Target: Myb-like domain-containing protein from Natranaerobiales

Target sequence: MAKKWTNKEIQLLKKMYPHEDRKTLEQTFNRSMAAVTFKANSLNLKRQKYWTKKEEELLKKYYPKLSDSELSNLLDRSIASIRNKASRLSLRKENKNSSSKPWTQEEIKTLKKIYPKTNKNQLEERFQRSMNAIRNKAFQLNLKRKPNKKGPD

Starting binder sequence: SDDGLTPEEREEAKRLVRAALARAADLIIDKGVPIEDAYDAFNFILRYLKRKGIGLSKRVLRRAFKDVMAEWGLEEEYDAGMIKYDALN

Here is the predicted structure of the unmutated complex.
């Protein structure tokens, strides 16, 4: 078997590895699945875990009611995967749950530390709150964003 | 080449390492387990084999690991330290 990975193989792996099932990958690369898997991980590629019908039904039922962290534990999926799937299904949180949750002292301490320099996506993920809720609390605490001409917000 | 092992002994060491890595890969490819957790499974298997007194030294297992990485086209990644394996350190 060819031991070295060609550039053509690497590009094909980048395209296929996140989505394709085991059999398709085996047929495409003519390499052991262990070799394919560890090569993909050396390239920092991740498997996209496919959503089953049951998982989608649970997400639809609980997305409005539970936090992204609670959903992550319920479904054993990353918060990013949950948010992406919820977006594709046009799901929304109940607005009151986000804005009405009390801020803990630990959350306030962390917000004071990281708010000026941390981008929107990271703030939302860290606190599991909408950016509107985070901005409102930061305003209450008199926190400011540091200027950044290409800021991700 | 010749580390004092017969060809049969060298192939057995590679077989054990290959099997442990394949189990770790199954967790990643089929179940989406993070690679760090899959390496924990691999390291557990190697520690178990050493405790069972199978007679494979760290040196033998390290060589077998490198040989398997070369076999899979990952020697450069291995030499660069991009593939971690605590049980053989």
């Amino acid at each position: 078997m060819a031991k070295k990975w060609t550039n053509k193989e690497i590009q094909l792996l980048k395209k296929m590895y996140p989505h394709e099932d085991r059999k398709t990958l085996e047929q495409t690369f003519n390499r052991s699945m262990a070799a394919v898997t560890f090569k993909a991980n050396s390239l920092n590629l991740k498997r996209q875990k496919y959503w089953t019908k049951k998982e989608e039904e649970l997400l639809k039922k609980y997305y409005p009611k539970l936090s992204d962290s609670e959903l992550s534990n319920l479904l054993d999926r990353s918060i990013a995967s949950i948010r992406n799937k919820a977006s594709r299904l046009s799901l929304r949180k109940e607005n009151k749950n986000s804005s009405s949750k009390p801020w803990t002292q630990e959350e306030i301490k962390t917000l004071k530390k990281i708010y000026p320099k941390t981008n929107k996506n990271q703030l939302e993920e860290r606190f599991q709150r909408s950016m509107n809720a985070i901005r409102n609390k930061a305003f209450q605490l008199n926190l400011k964003r540091k200027p950044n001409k290409k800021g991700p917000d | 080449s010749d580390d004092g092992l017969t060809p049969e002994e060298r192939e057995e060491a590679k077989r054990l390492v290959r099997a442990a890595l394949a189990r770790a890969a199954d967790l990643i490819i089929d179940k989406g387990v993070p690679i760090e957790d899959a390496y924990d499974a691999f390291n557990f298997i190697l520690r178990y084999l050493k405790r069972k007194g199978i007679g494979l030294s760290k040196r033998v297992l390290r060589r077998a690991f490198k040989d398997v990485m070369a076999e899979w086209g990952l020697e450069e990644e291995y030499d660069a330290g991009m593939i971690k394996y605590d049980a053989l350190n």

Every structure and outcome here is a computer model's prediction, and none is a laboratory measurement.

## Binder Ala25 and Trp72

Problem: The starting binder is the first template, meaning the best design so far. Its Ala25, in helix 1, rests against target Ala34, Thr37 and Phe38. Its Trp72, in helix 3, covers target Ala34 and Ala35 and makes a backbone hydrogen bond with Trp5. What would you expect phenylalanine in place of Ala25, plus leucine in place of Trp72, to do to binding?

Solution: Probably weaken it greatly. The model finds no reliable placement for this variant. Phenylalanine may crowd a tight spot and leucine may cover too little surface, but the two effects cannot be separated.

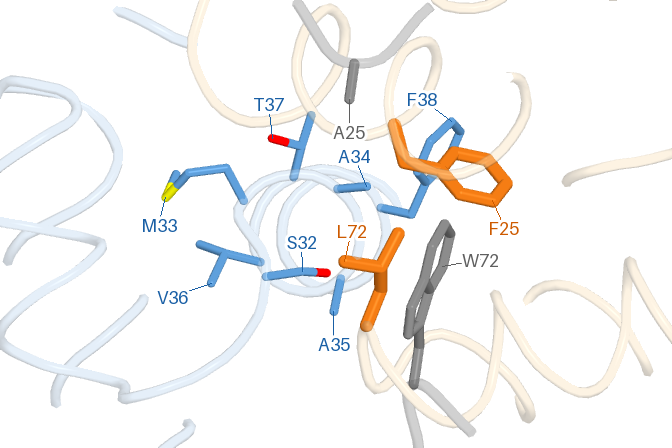
Phe25 and Leu72, overlaid on the template's pose near target Ala34, Ala35, Thr37 and Phe38, with old side chains gray, new ones orange and target residues blue. Each close-up shows one of several predicted models, with close polar atoms joined by dashes; the text counts only contacts that most of the models share.

## Binder Ala13

Problem: Ala13, in helix 1, has no lasting contact with the target. Is valine in place of Ala13 a gain or a loss for binding?

Solution: A predicted gain, and this variant becomes the template. Val13 also stays off the target, but contacts shift elsewhere. Binder Met69 meets target Phe38, binder Met82 meets Ser42, and binder Lys84 forms a backbone hydrogen bond with Asn41, while Trp72 loses its bond to Trp5. The larger side chain may act indirectly, by adjusting how the binder's helices sit.

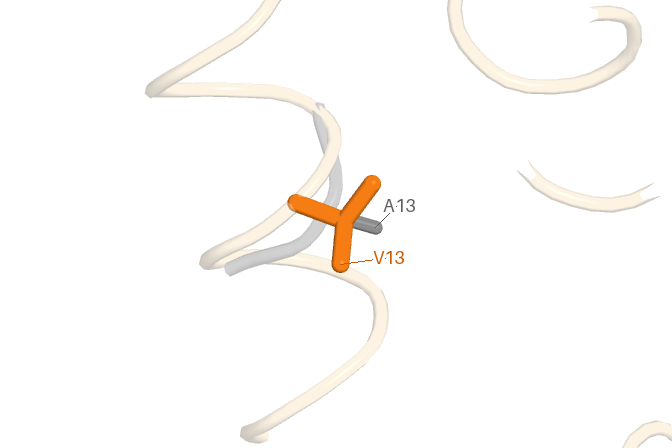
Valine in place of Ala13, with no target residue close enough to draw.

## Binder Leu46

Problem: Leu46, in helix 2, does not consistently touch the target. With valine in place of Leu46, would binding suffer?

Solution: No, it is predicted to hold steady, and the template keeps leucine. Val46 likewise stays clear of the target. The backbone bond from binder Trp72 to target Trp5 returns, without evident benefit.

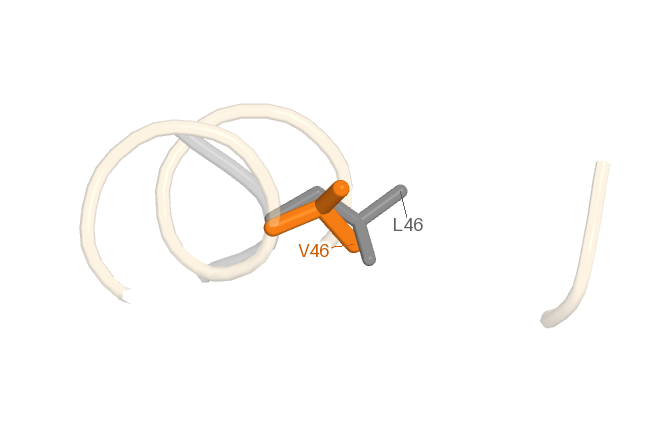
Valine in place of Leu46, with no target residue nearby.

## Binder Leu74

Problem: Leu74, in the loop after helix 3, lies against target Phe38 and Lys39. Were the binder to carry arginine in place of Leu74, how would it fare relative to the template?

Solution: Likely far worse. No dependable pose emerges, and leucine stays. Leucine suits an aromatic ring and the hydrocarbon stem of a lysine, whereas arginine presumably disrupts that nonpolar contact and brings a positive charge close to that of Lys39.

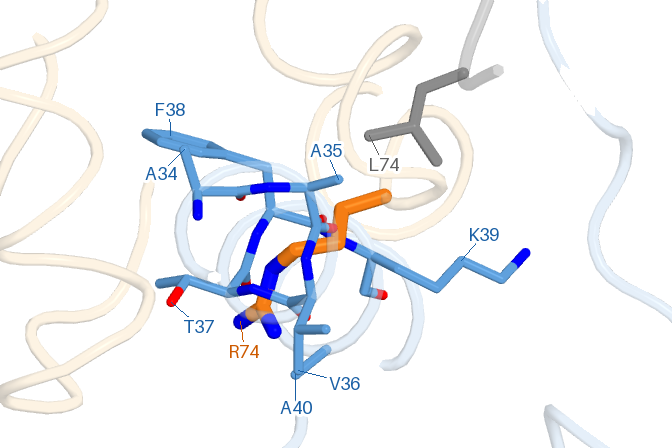
Arginine in place of Leu74, overlaid on the template's pose near target Phe38 and Lys39.

## Binder Ala25

Problem: In the current template, Ala25 sits against target Ala34 and Thr37. Does isoleucine in place of Ala25 favour binding or disfavour it?

Solution: It disfavours it in the prediction, so alanine stays. Ile25 does touch more, adding target Met33 and Phe38. Binder Ile29 also reaches Met33, and binder Ile83 and Tyr85 reach Phe38, but binder Glu76 loses a salt bridge with target Lys4. The branched side chain may keep helix 1 from seating closely, so extra contacts need not mean a better fit.

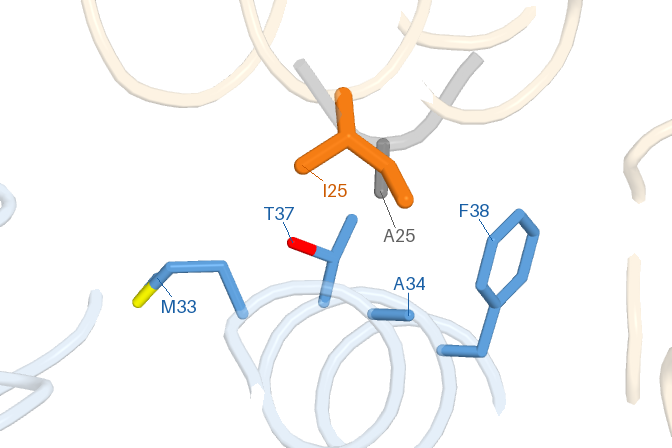
Isoleucine in place of Ala25, beside target Met33, Ala34, Thr37 and Phe38.

## Binder Asp30

Problem: Asp30, in helix 1, forms a salt bridge with target Arg22. What would you expect glutamate in place of Asp30 to do to binding, if anything?

Solution: Probably weaken it, and the swap is dropped. Glu30 keeps the bridge and also leans on Arg22, while binder Ile29 gains contact with target Met33. These contacts do not explain the decline.

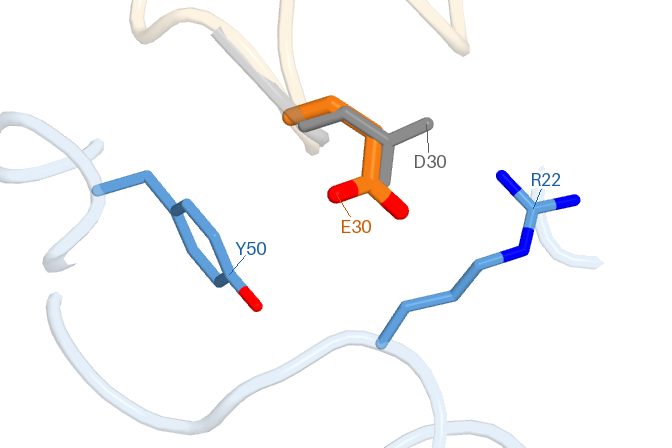
Glutamate in place of Asp30, with target Arg22 and Tyr50.

## Binder Gly4 and Trp72

Problem: Gly4, in the opening loop, makes no regular target contact, while Trp72 now covers target Ala34, Ala35 and Phe38. Is aspartate in place of Gly4, together with tyrosine in place of Trp72, a gain or a loss?

Solution: A large predicted loss, with no trustworthy pose, so neither swap is kept. Tyrosine is the likelier cause, since its smaller, more polar ring replaces an interface residue, but this variant cannot rule out Asp4.

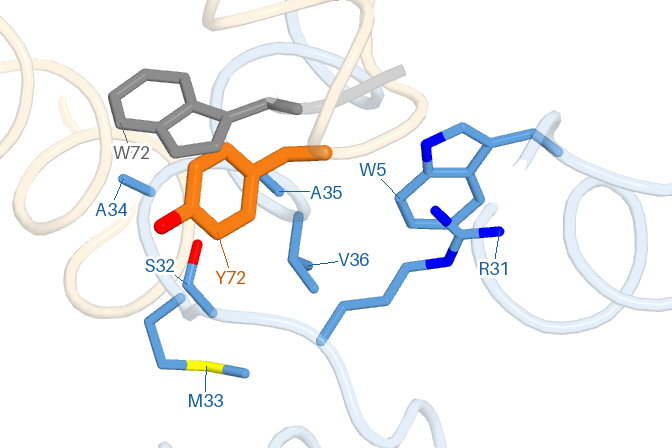
Tyrosine in place of Trp72, overlaid on the template's pose near target Trp5, Arg31, Ala34 and Ala35.

## Binder Ile83

Problem: Ile83, in the final loop, only grazes target Phe38, Asn41 and Ser42. With glycine in place of Ile83, would binding suffer?

Solution: No, modelled binding actually improves, making this the new template. Gly83 has no stable target contact, but binder Ala24 and Ile28 now meet Phe38, and binder Ile35 trades its packing on Asn41 for a backbone hydrogen bond. The backbone bond from binder Ile29 to target Arg47 disappears, as does the bridge from Asp30 to Arg22. Removing a bulky, poorly engaged side chain may let helix 1 settle around Phe38.

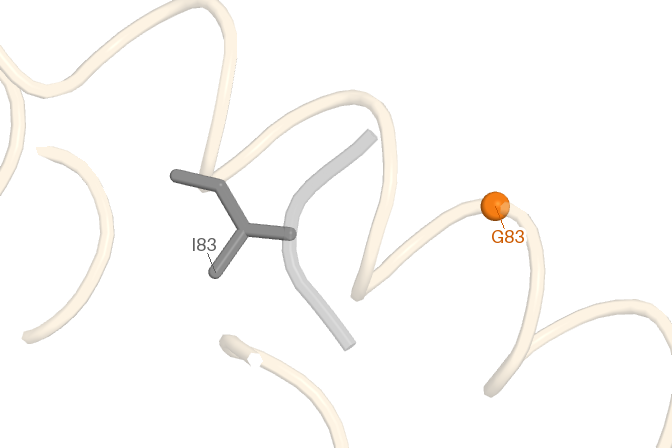
Glycine in place of Ile83, with no target residue within drawing range.

## Binder Leu21 and Glu36

Problem: Leu21, in helix 1, presses against target Phe38, and Glu36, in the following loop, brushes Asn41. How would a binder with phenylalanine in place of Leu21 and isoleucine in place of Glu36 fare against the template?

Solution: Likely much worse, and both swaps are discarded. Phe21 still meets Phe38, and Ile36 still only brushes Asn41. Binder Ile35 gains contact with Phe38, while binder Leu74 loses it. The new ring may disturb the packing around Phe38, though the isoleucine could also be responsible.

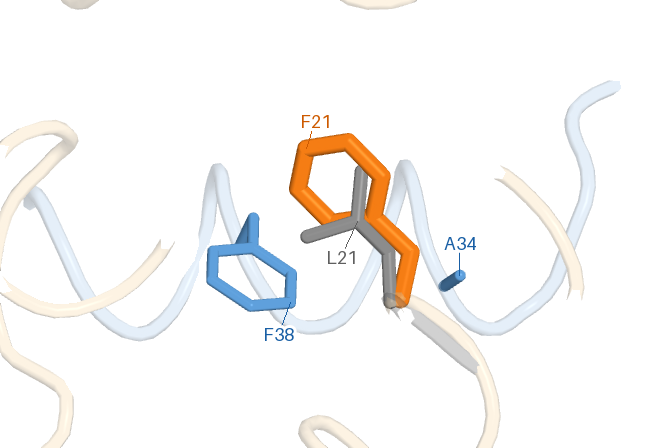
Phenylalanine in place of Leu21, beside target Ala34 and Phe38.

## Binder Gly55

Problem: Gly55, between helices 2 and 3, has no persistent target contact. Does asparagine in place of Gly55 favour binding or disfavour it?

Solution: Neither, the model suggests, and glycine remains. Asn55 stays off the target too, and asparagine often tolerates the backbone shapes that glycine adopts in loops.

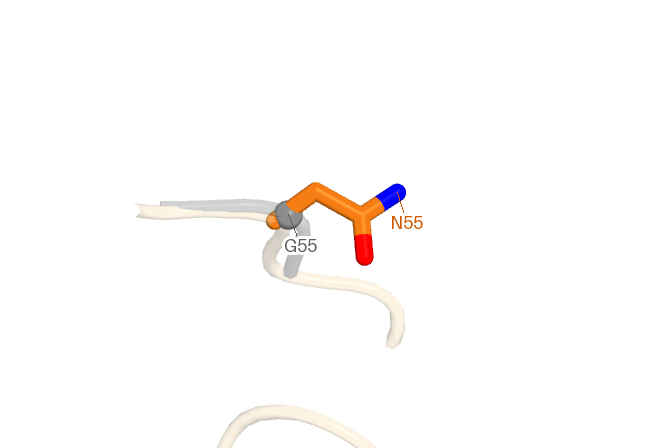
Asparagine in place of Gly55, with no target residue in view.

## Binder Arg59

Problem: Arg59, in helix 3, does not reliably reach the target. What would you expect lysine in place of Arg59 to do to binding?

Solution: Probably nothing, so the template is unchanged. Lys59 preserves the positive charge and finds no target partner either.

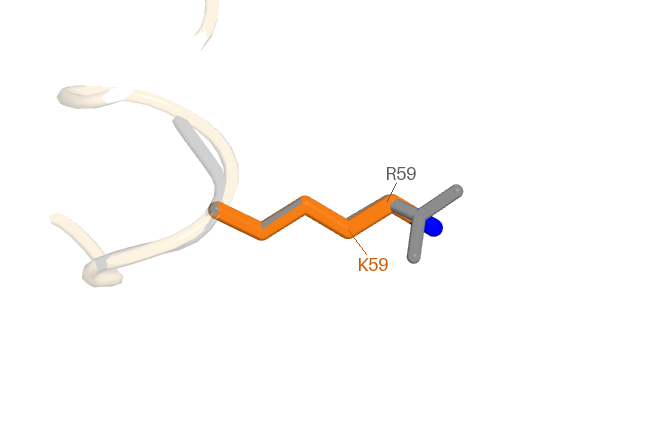
Lysine in place of Arg59, with no target residue close by.

## Binder Glu36

Problem: Glu36 just skims target Asn41. Is lysine in place of Glu36 a gain or a loss?

Solution: A wash in the prediction, and glutamate stays. Lys36 skims Asn41 just as lightly. Since reversing the charge changes so little, charge here probably contributes little to the interface.

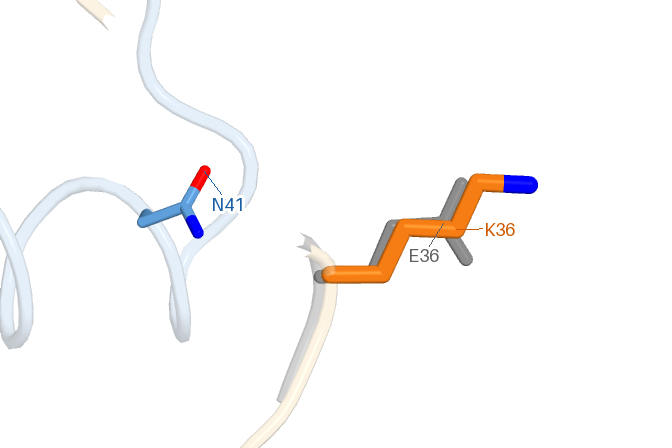
Lysine in place of Glu36, near target Asn41.

## Binder Asp3

Problem: Asp3, in the opening loop, has no sustained target contact. With glutamate in place of Asp3, would binding suffer?

Solution: No, it is expected to stay level, and the swap is not adopted. Glu3 carries the same charge and remains unengaged.

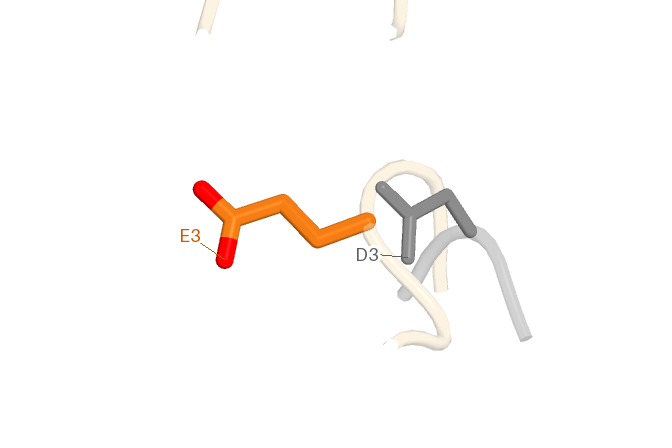
Glutamate in place of Asp3, with no target residue near enough to show.

## Binder Arg59 and Tyr85

Problem: Neither Arg59 nor Tyr85, in the final loop, holds a contact with the target. How would lysine in place of Arg59, with glutamate in place of Tyr85, fare relative to the template?

Solution: Likely better, and both swaps are carried forward. Neither new residue engages the target. However, binder Trp72 and Tyr78 gain packing against target Phe38, and Tyr78 hydrogen-bonds to its backbone, while binder Ala41 loses touch with it. Lys59 alone makes no apparent difference, which points to Glu85, by itself or with Lys59. It may reposition the loop that carries Tyr78.

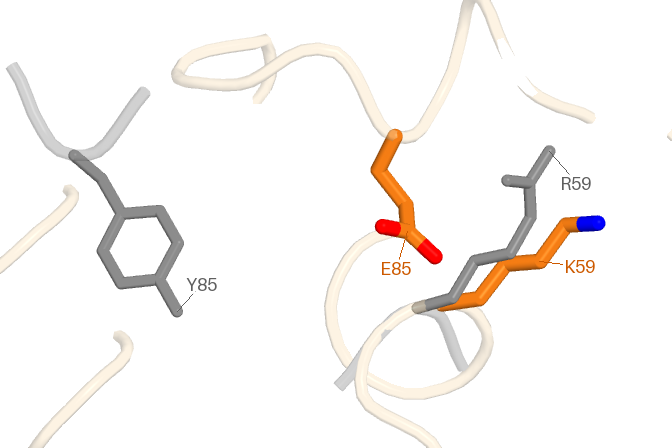
Lysine in place of Arg59 and glutamate in place of Tyr85, with no target residue nearby.

## Binder Trp72

Problem: Trp72 now covers target Ala34, Ala35 and Phe38 and makes backbone hydrogen bonds with Trp5 and Arg31. Does isoleucine in place of Trp72 favour binding or disfavour it?

Solution: It strongly disfavours predicted binding. No convincing pose is found, and tryptophan stays. This lone swap shows that the position matters, probably because tryptophan offers a broad flat surface and a ring NH able to donate a hydrogen bond. That also fits the leucine and tyrosine variants, since neither residue reproduces that combination.

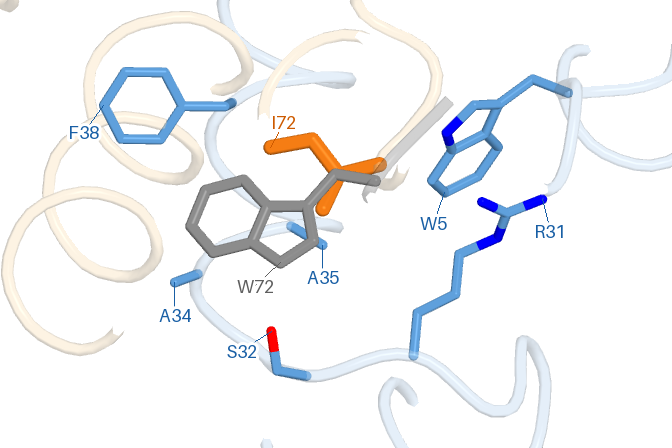
Isoleucine in place of Trp72, overlaid on the template's pose near target Trp5, Arg31, Ala34, Ala35 and Phe38.

## What the target wants

The best design carries Val13, Lys59, Gly83 and Glu85. Its interface is modelled with confidence, and its predicted binding is far better than the starting binder's.

Final binder sequence: SDDGLTPEEREEVKRLVRAALARAADLIIDKGVPIEDAYDAFNFILRYLKRKGIGLSKKVLRRAFKDVMAEWGLEEEYDAGMGKEDALN

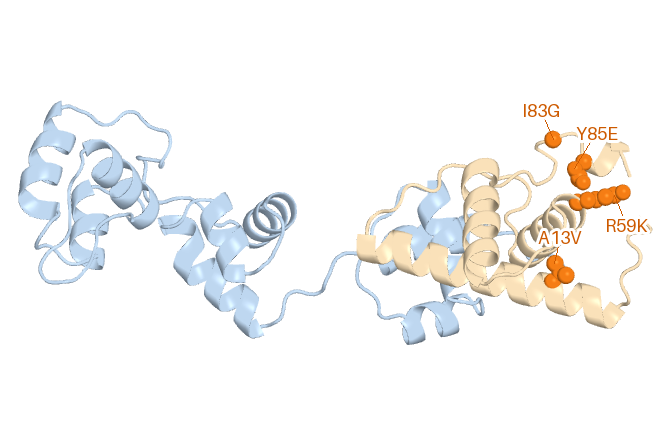
The whole final complex, with the target pale blue, the binder pale orange and side chains changed from the start as orange spheres.

The predictions favour a close nonpolar fit around target Phe38, supplied by binder Leu21, Ala24, Ala25, Ile28, Ile35, Trp72, Leu74 and Tyr78, with Ile29 extending to target Thr37 and Arg47. They favour tryptophan at 72, small alanine at 25 and hydrophobic leucine at 74. Polar contacts complete the modelled interface: binder Glu77 pairs with target Lys39, Tyr78 bonds to Asn41 and the Phe38 backbone, and Ile35 makes a backbone bond with Asn41.

None of the retained swaps touches the target steadily, so positions outside the interface deserve attention too. The predictions argue against shrinking Trp72, enlarging Ala25, putting a positive charge at 74, lengthening Asp30 or combining Phe21 with Ile36.